Side-chain changes in a nanobody against a Woesearchaeota UPF0235 protein

The surface this nanobody covered lay mainly on two helical stretches of the UPF0235 protein COY27_00665 from Candidatus Woesearchaeota: the acidic N-terminus, and a lysine-rich helix ending in a tyrosine. All the structures and binding effects here were inferred by computation, and none was measured.

Target sequence: MDLNDYIKDGLIKVKVTPNASRTELKFMTKALKLYLQAVPEKGKANAAVIKFFKKEYGLKVEIKSGELSREKVLRVFE

Starting nanobody: QVQLQESGGGLVQAGSSLRLACAATGSVSSLNRMGWYRQAPGKQRGMVAIITRLGSTNYADSVKGRFTISRDNAKNTVYLQMNSLKPEDTATYYCHALRISGNFYSDNDPDYWGQGTQVTVSS

Co-folded model of the target and the binder:
Amino acid sequence: MDLNDYIKDGLIKVKVTPNASRTELKFMTKALKLYLQAVPEKGKANAAVIKFFKKEYGLKVEIKSGELSREKVLRVFE
Amino acid sequence: QVQLQESGGGLVQAGSSLRLACAATGSVSSLNRMGWYRQAPGKQRGMVAIITRLGSTNYADSVKGRFTISRDNAKNTVYLQMNSLKPEDTATYYCHALRISGNFYSDNDPDYWGQGTQVTVSS
Repeated sequence: MDLNDYIKDGLIKVKVTPNASRTELKFMTKALKLYLQAVPEKGKANAAVIKFFKKEYGLKVEIKSGELSREKVLRVFE
Repeated sequence: QVQLQESGGGLVQAGSSLRLACAATGSVSSLNRMGWYRQAPGKQRGMVAIITRLGSTNYADSVKGRFTISRDNAKNTVYLQMNSLKPEDTATYYCHALRISGNFYSDNDPDYWGQGTQVTVSS
């Protein structure tokens, strides 16, 4: 599975599922699903998403839209 | 205590292929993400390819379709197959490994770098 195939015009669409047993990215046919283990502090989920892509894939992203939604659009810087 | 040793660099003509290898030794059982970075003189070190422990990948746009990263977890070795080499691929290539602990990736996760192997592509 290659993350690059899910980057369209510098954007990644991802559905985030909180309170998972472990943090894991799933490559679905038309979408990415990111399972996040419970984040102890409210408001930290977005930071966890950003850190995950940086650490796991070396990919710098920011939340372009969906900051308060499970369905997020991320802008890729590199 | 992890040591990364790159090999496979060299001088080749444009259009040629090279295969880099990076062998990890030491306390390797906890390594997670591995990858390749490169640095040309006067430029910042940049990501080339990343492979996770489970085999998913990420490539820089400039190498997508030409380079392939692969991993042999039994040998703790990561490979970079570089096809259709171009003069702009000329750089020192560094192996990188990251130990990721927990489910909230930390800024304090230890990382390790090799000393680099030179790839020079002449036109």

Numbering runs sequentially along each chain, without an antibody scheme. In the starting model, the binder's CDR2 lay against the target's N-terminus and Y57, while CDR3 met target K51, K55 and the stretch around V39. Each round modified the best design so far, the current lead.

Round 1 combined I100L, S106K and D109G in CDR3, and with these in place the binder was predicted to bind more loosely. Binder S106 had hydrogen-bonded to target K55 through its backbone, while I100 and D109 only grazed that lysine. The variant could not be placed reliably. Adding a positive charge and removing a negative one beside a lysine-rich helix may have hurt, though no substitution was isolated.

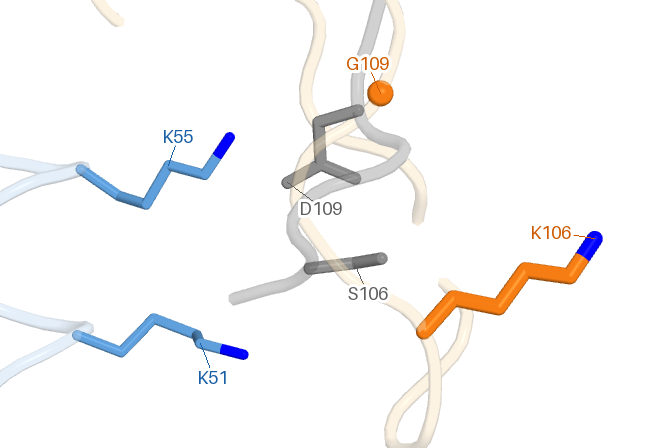
S106K and D109G are overlaid on the earlier pose near target K51 and K55, with old side chains gray, new ones orange and target residues blue. Throughout, dashed lines are the polar contacts of just the one model drawn; the text follows the consensus of the predictions, so the two can differ.

In round 2, the T57N form was modelled as gripping less tightly. This CDR2 residue had paired backbone to backbone with target M1 and L3, and no dependable pose emerged with asparagine. Branched threonine favors an extended backbone, so it may have helped maintain that pairing.

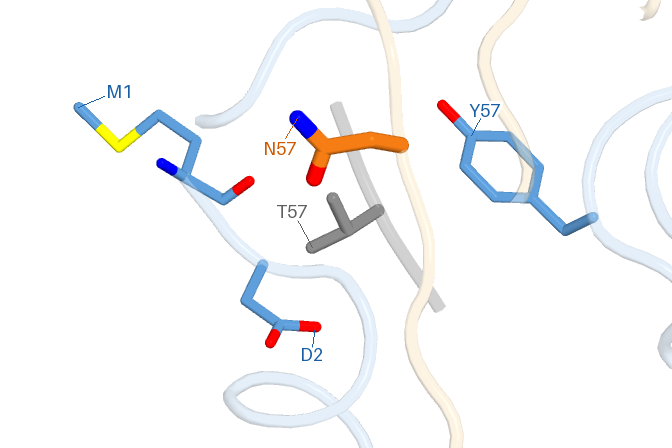
T57N is shown with target M1, D2 and Y57.

Round 3 checked N58K in silico, and it looked like a downgrade. In CDR2, N58 had rested against target L3 and Y57, hydrogen-bonding to target N4 and the Y57 backbone. The variant's position was uncertain, but a charged side chain plausibly suited this partly hydrophobic spot poorly.

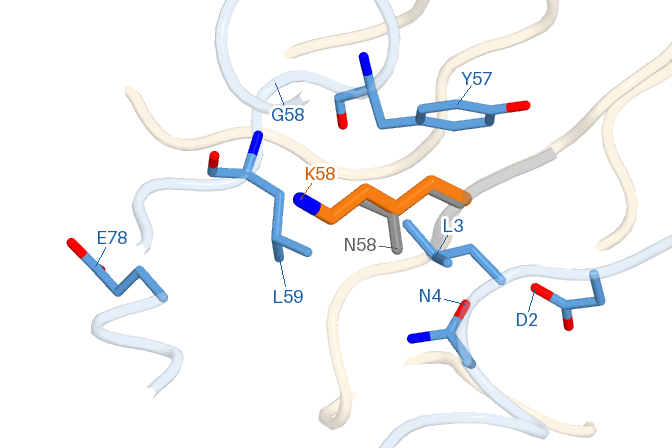
N58K is overlaid on the earlier pose near target L3, N4, Y57 and L59.

Once I100H was introduced in round 4, the binder was predicted to bind far more tightly. The CDR3 isoleucine had only brushed target K55 and E56, and histidine made no lasting contact. Elsewhere, binder T57, N58 and Y59 gained hydrogen bonds to target D2, while binder R33 lost its bond to the target K54 backbone and binder N58 its bond to target N4. The local contacts did not explain the gain, which may have come through loop shape. This became the current lead.

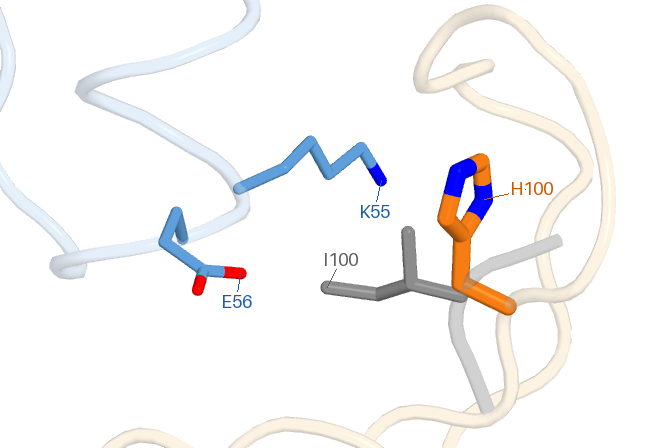
I100H is shown with target K55 and E56.

Round 5's I50L, S56L and Y105K form was expected to grip far less tightly. In CDR2, I50 and S56 had both touched target Y57, with S56 also hydrogen-bonding to it and contacting target F27. In CDR3, Y105 had lain against target K51, F52, K55 and E56, bonding to the last. No convincing pose remained. Disturbed packing around the target tyrosine and repulsion between lysines were both possible causes.

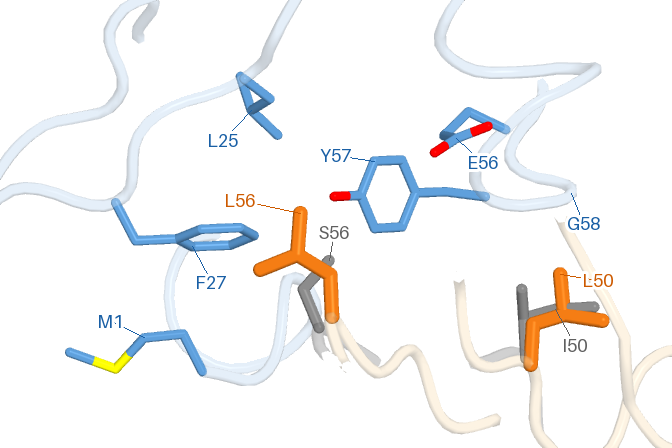
S56L and I50L are overlaid on the earlier pose near target F27, E56 and Y57.

Checked computationally in round 6, F104W with D109F looked like a large downgrade. Binder F104 had covered target Q37 through P40, whereas D109, also in CDR3, had no stable partner. The model could not settle on a placement. Tryptophan might have been too bulky there, or losing the acid might have mattered.

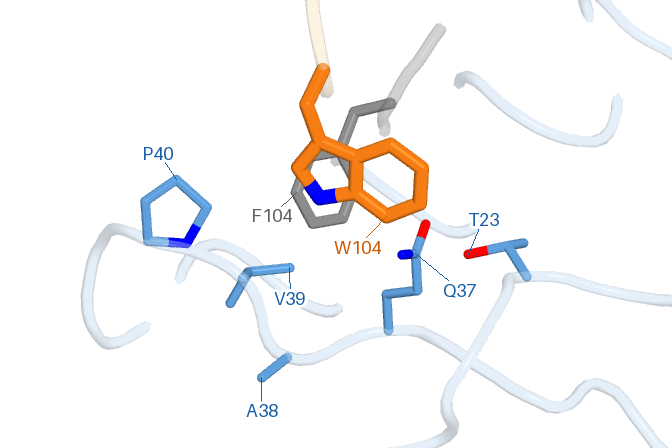
F104W is overlaid on the earlier pose near target T23 and Q37 through P40.

With L31F and H100I installed in round 7, predicted binding was far looser. Neither L31 in CDR1 nor H100 in CDR3 had held a steady contact, and the variant lacked a trustworthy pose. Undoing round 4 could have accounted for the loss, leaving the effect of L31F unknown.

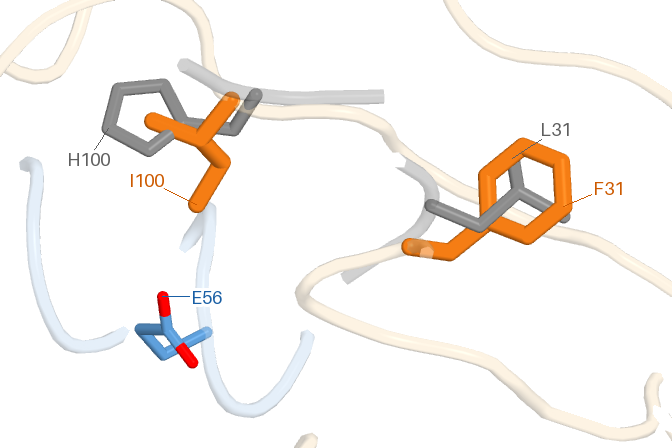
H100I and L31F are shown with target E56.

Round 8 tried F104W alone, and this form was computed to grip far less tightly. Phenylalanine's fit against target Q37 through P40 gave way to an unresolved binding mode. Tryptophan was therefore enough to cause a large loss in this background, perhaps because the bigger ring could not sit the same way.

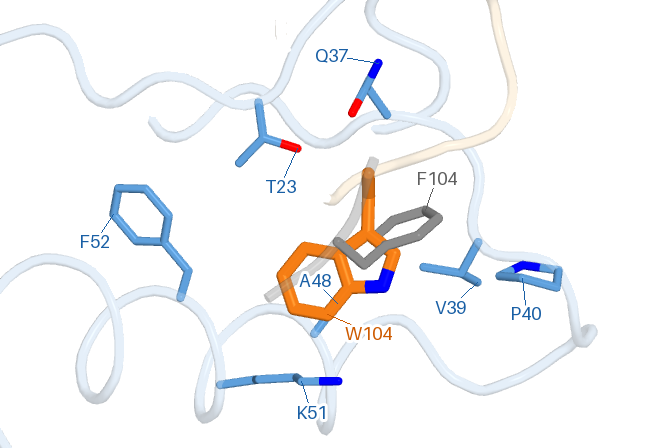
F104W is shown with target T23, Q37, V39, P40 and F52.

Round 9 checked Y59G with F104W in silico, and the pair looked like an upgrade. In CDR2, G59 kept the backbone hydrogen bonds to target D2 and N4 but lost tyrosine's packing against D2. Binder W104 took a different site from phenylalanine, against target T23, F52, K55 and E56, while binder Y105 left target F52 and picked up V39 and P40. The backbone of binder N103 gained a bond to target K55, and target D2 lost its hydrogen bond to binder N58 and its salt bridge to binder K64.

Only Y59G separated this design from round 8, so the effect of tryptophan appeared to depend on context. Glycine may have let the binder settle differently, but it was never tested alone. Both substitutions entered the current lead.

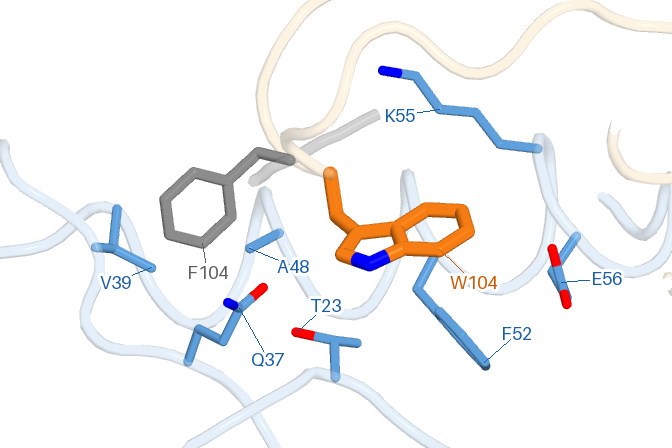
F104W is shown with target T23, F52, K55 and E56.

Once T52L and N103F were made in round 10, the binder was predicted to bind far more loosely. T52 in CDR2 had sat against target E56 and Y57, and the N103 backbone in CDR3 had bonded to target K55. Either larger side chain could have crowded the helix end, though there was no reliable pose to confirm that.

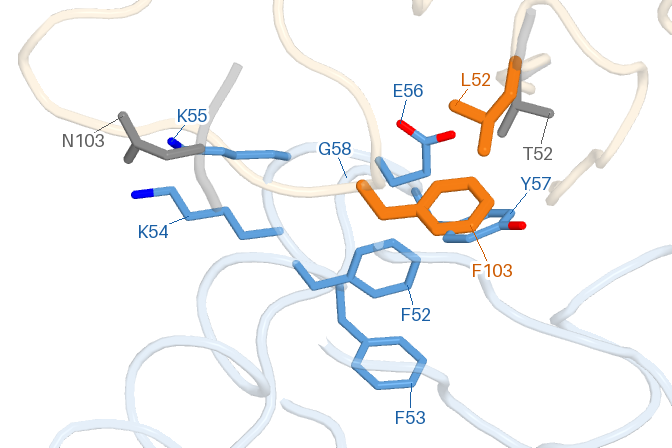
N103F and T52L are overlaid on the earlier pose near target K55, E56 and Y57.

The L54Q, N58L and G59S form in round 11 was modelled as gripping more tightly. All three sat in CDR2. Binder L58 gave up asparagine's bond to the target Y57 backbone but nestled against target L3, N4, Y57 and L59, a largely hydrophobic patch suited to leucine. Binder S59 kept the backbone bonds and added a side-chain hydrogen bond to target D2. Position 54 stayed peripheral, skimming target E56 instead of E24, and binder R33 shifted its packing from target E56 to Y57. Positions 58 and 59 seemed the likelier contributors, although neither was isolated. All three were carried forward.

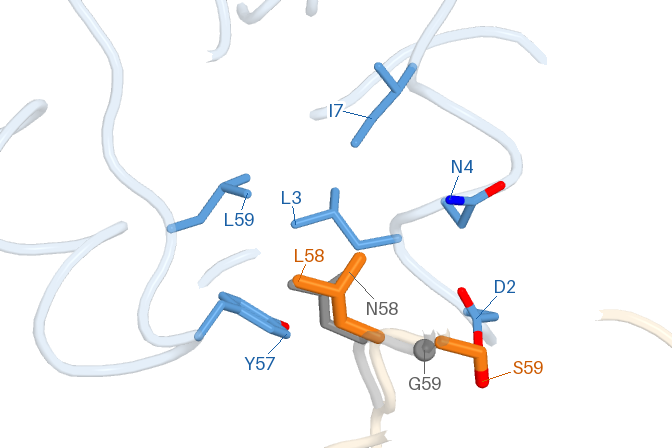
N58L and G59S are shown with target D2, L3, N4, Y57 and L59.

Round 12 checked N103D and P110E in silico, and they looked like a wash. In CDR3, D103 lost the backbone bond to target K55 and E110 found no steady partner, like the proline before it. Binder D109 gained contact with target K55. Extra negative charge near the lysines may have offset the lost bond. The current lead stayed.

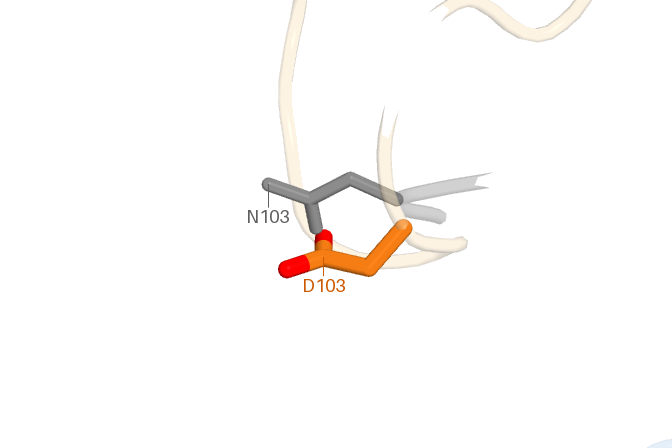
N103D is shown with no target residue close enough to draw.

With N32D and S59A in round 13, the binder was expected to bind more loosely. N32 in CDR1 had hydrogen-bonded to target E56, and aspartate put a like charge beside it. Binder A59 retained the backbone bond to target N4 but lost the bonds to D2, while binder K64 gained packing against target N4. Repulsion, lost hydrogen bonding or both could have explained the decline.

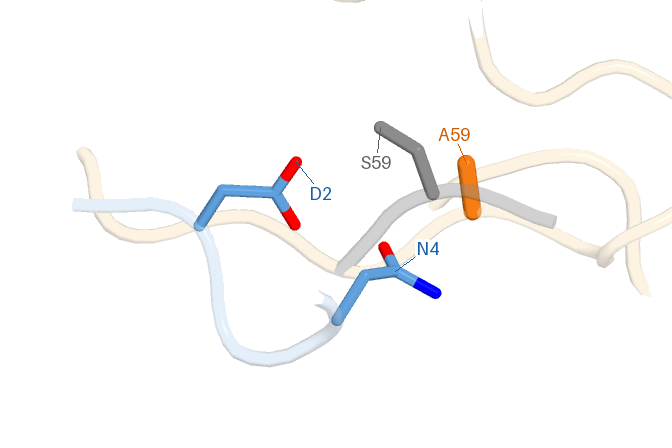
S59A is shown with target D2 and N4.

In round 14, the N108F form was predicted to grip about as tightly as the current lead. Neither side chain at this CDR3 position engaged the target consistently, so the ring apparently had nothing to bury itself against. It was not kept.

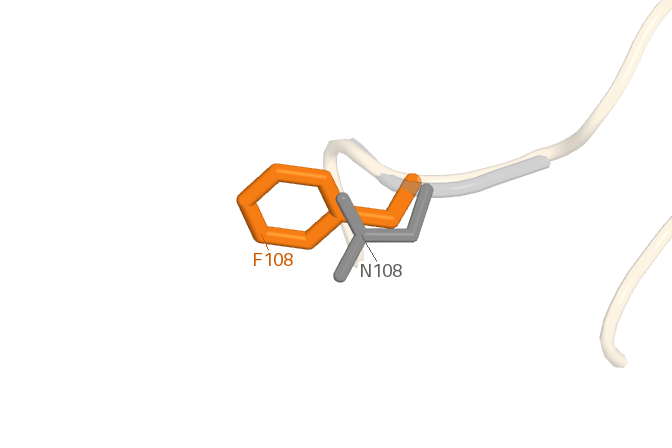
N108F is shown with no target residue within drawing range.

Round 15 checked L98A, N103D and Y105D computationally, and the set looked neutral. In CDR3, A98 lost leucine's packing against target K55, and D103 lost the backbone bond to it. Binder R33 gained contact with target G58, and binder T57 a bond to the target M1 backbone. By now binder Y105 was bonding to target K51 through its backbone, which aspartate also did, perhaps explaining why the ring could go. The current lead was unchanged.

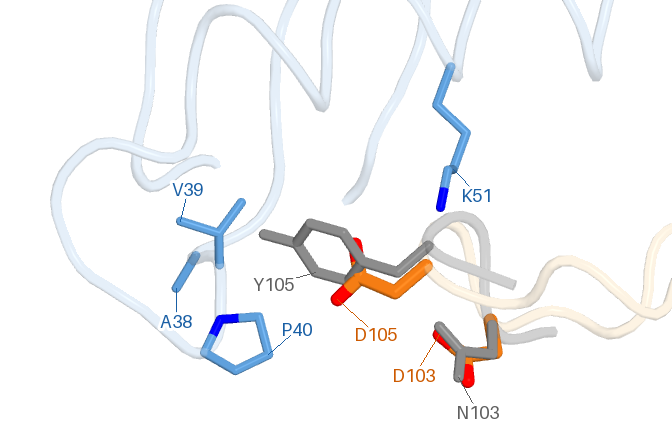
Y105D and N103D are shown with target A38, V39, P40 and K51.

Once N103D, Y105D and P110E were combined in round 16, modelled binding was much as before. Binder D105 preserved the backbone bond to target K51, and E110 remained without a stable contact. Target K55 lost its bond from binder position 103 and its packing with binder L98. A more acidic CDR3 thus seemed tolerated without being an improvement, and the set was not retained.

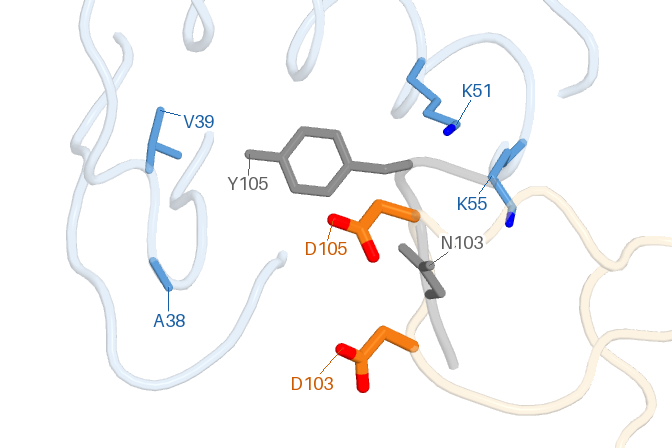
Y105D and N103D are shown with target A38, V39, K51 and K55.

The L98A form in round 17 was computed to grip about as tightly as the current lead. Shortening this CDR3 side chain removed its contact with target K55, while binder R33 again picked up target G58. The leucine's packing appeared dispensable or compensated, and the lead stayed as it was.

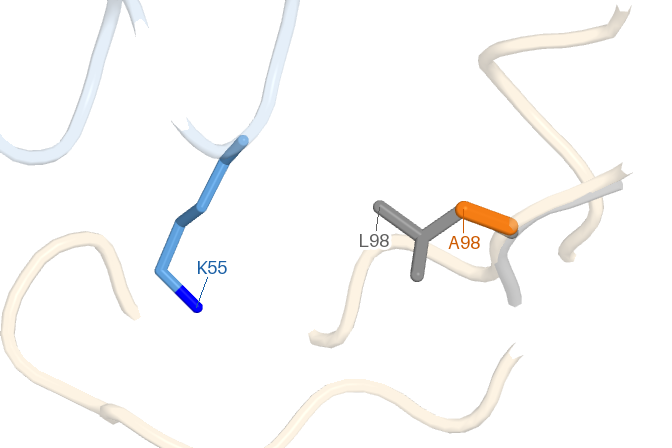
L98A is shown with target K55.

The best design overall came from round 11 and carried L54Q, N58L, Y59S, I100H and F104W relative to the start. Its predicted binding was far better than the starting nanobody's, with moderate confidence in the modelled interface.

Final nanobody: QVQLQESGGGLVQAGSSLRLACAATGSVSSLNRMGWYRQAPGKQRGMVAIITRQGSTLSADSVKGRFTISRDNAKNTVYLQMNSLKPEDTATYYCHALRHSGNWYSDNDPDYWGQGTQVTVSS

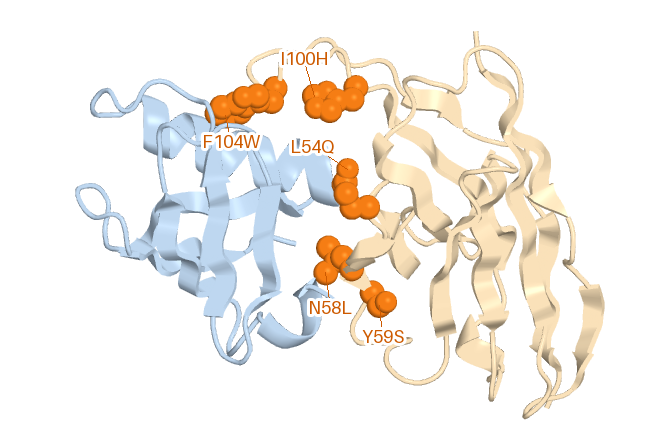
The whole final complex is shown with the target pale blue, the binder pale orange and side chains that differ from the start as orange spheres.

For this target, the predictions favored a CDR2 that hydrogen-bonded along the N-terminus and packed around target Y57. That meant threonine at binder position 57 for backbone pairing, leucine at 58 for the hydrophobic patch, and serine at 59 to reach target D2. Binder I50, T52 and S56 completed the surroundings of the tyrosine, with R33 alongside. A neutral N32 bonded to target E56, and framework D61 and K64 held target N4, with K64 also bridging to target D5.

Along the lysine-rich helix, the models favored CDR3 backbone hydrogen bonds from positions 103 to 106, plus salt bridges from binder D107 to target K51 and binder D109 to target K55. Histidine was strongly preferred to isoleucine at binder position 100 despite having no steady contact. W104, which ended up against target K55, was favored only once binder Y59 had also been replaced.

The predictions argued against asparagine at binder position 57 and lysine at 58. Less certainly, since the substitutions came in groups, they disfavored leucines at 50, 52 and 56, phenylalanine at 103, new lysines facing the basic helix, and an acid beside target E56. Extra CDR3 acids, a shorter side chain at 98 and an aromatic at 108 brought no predicted benefit.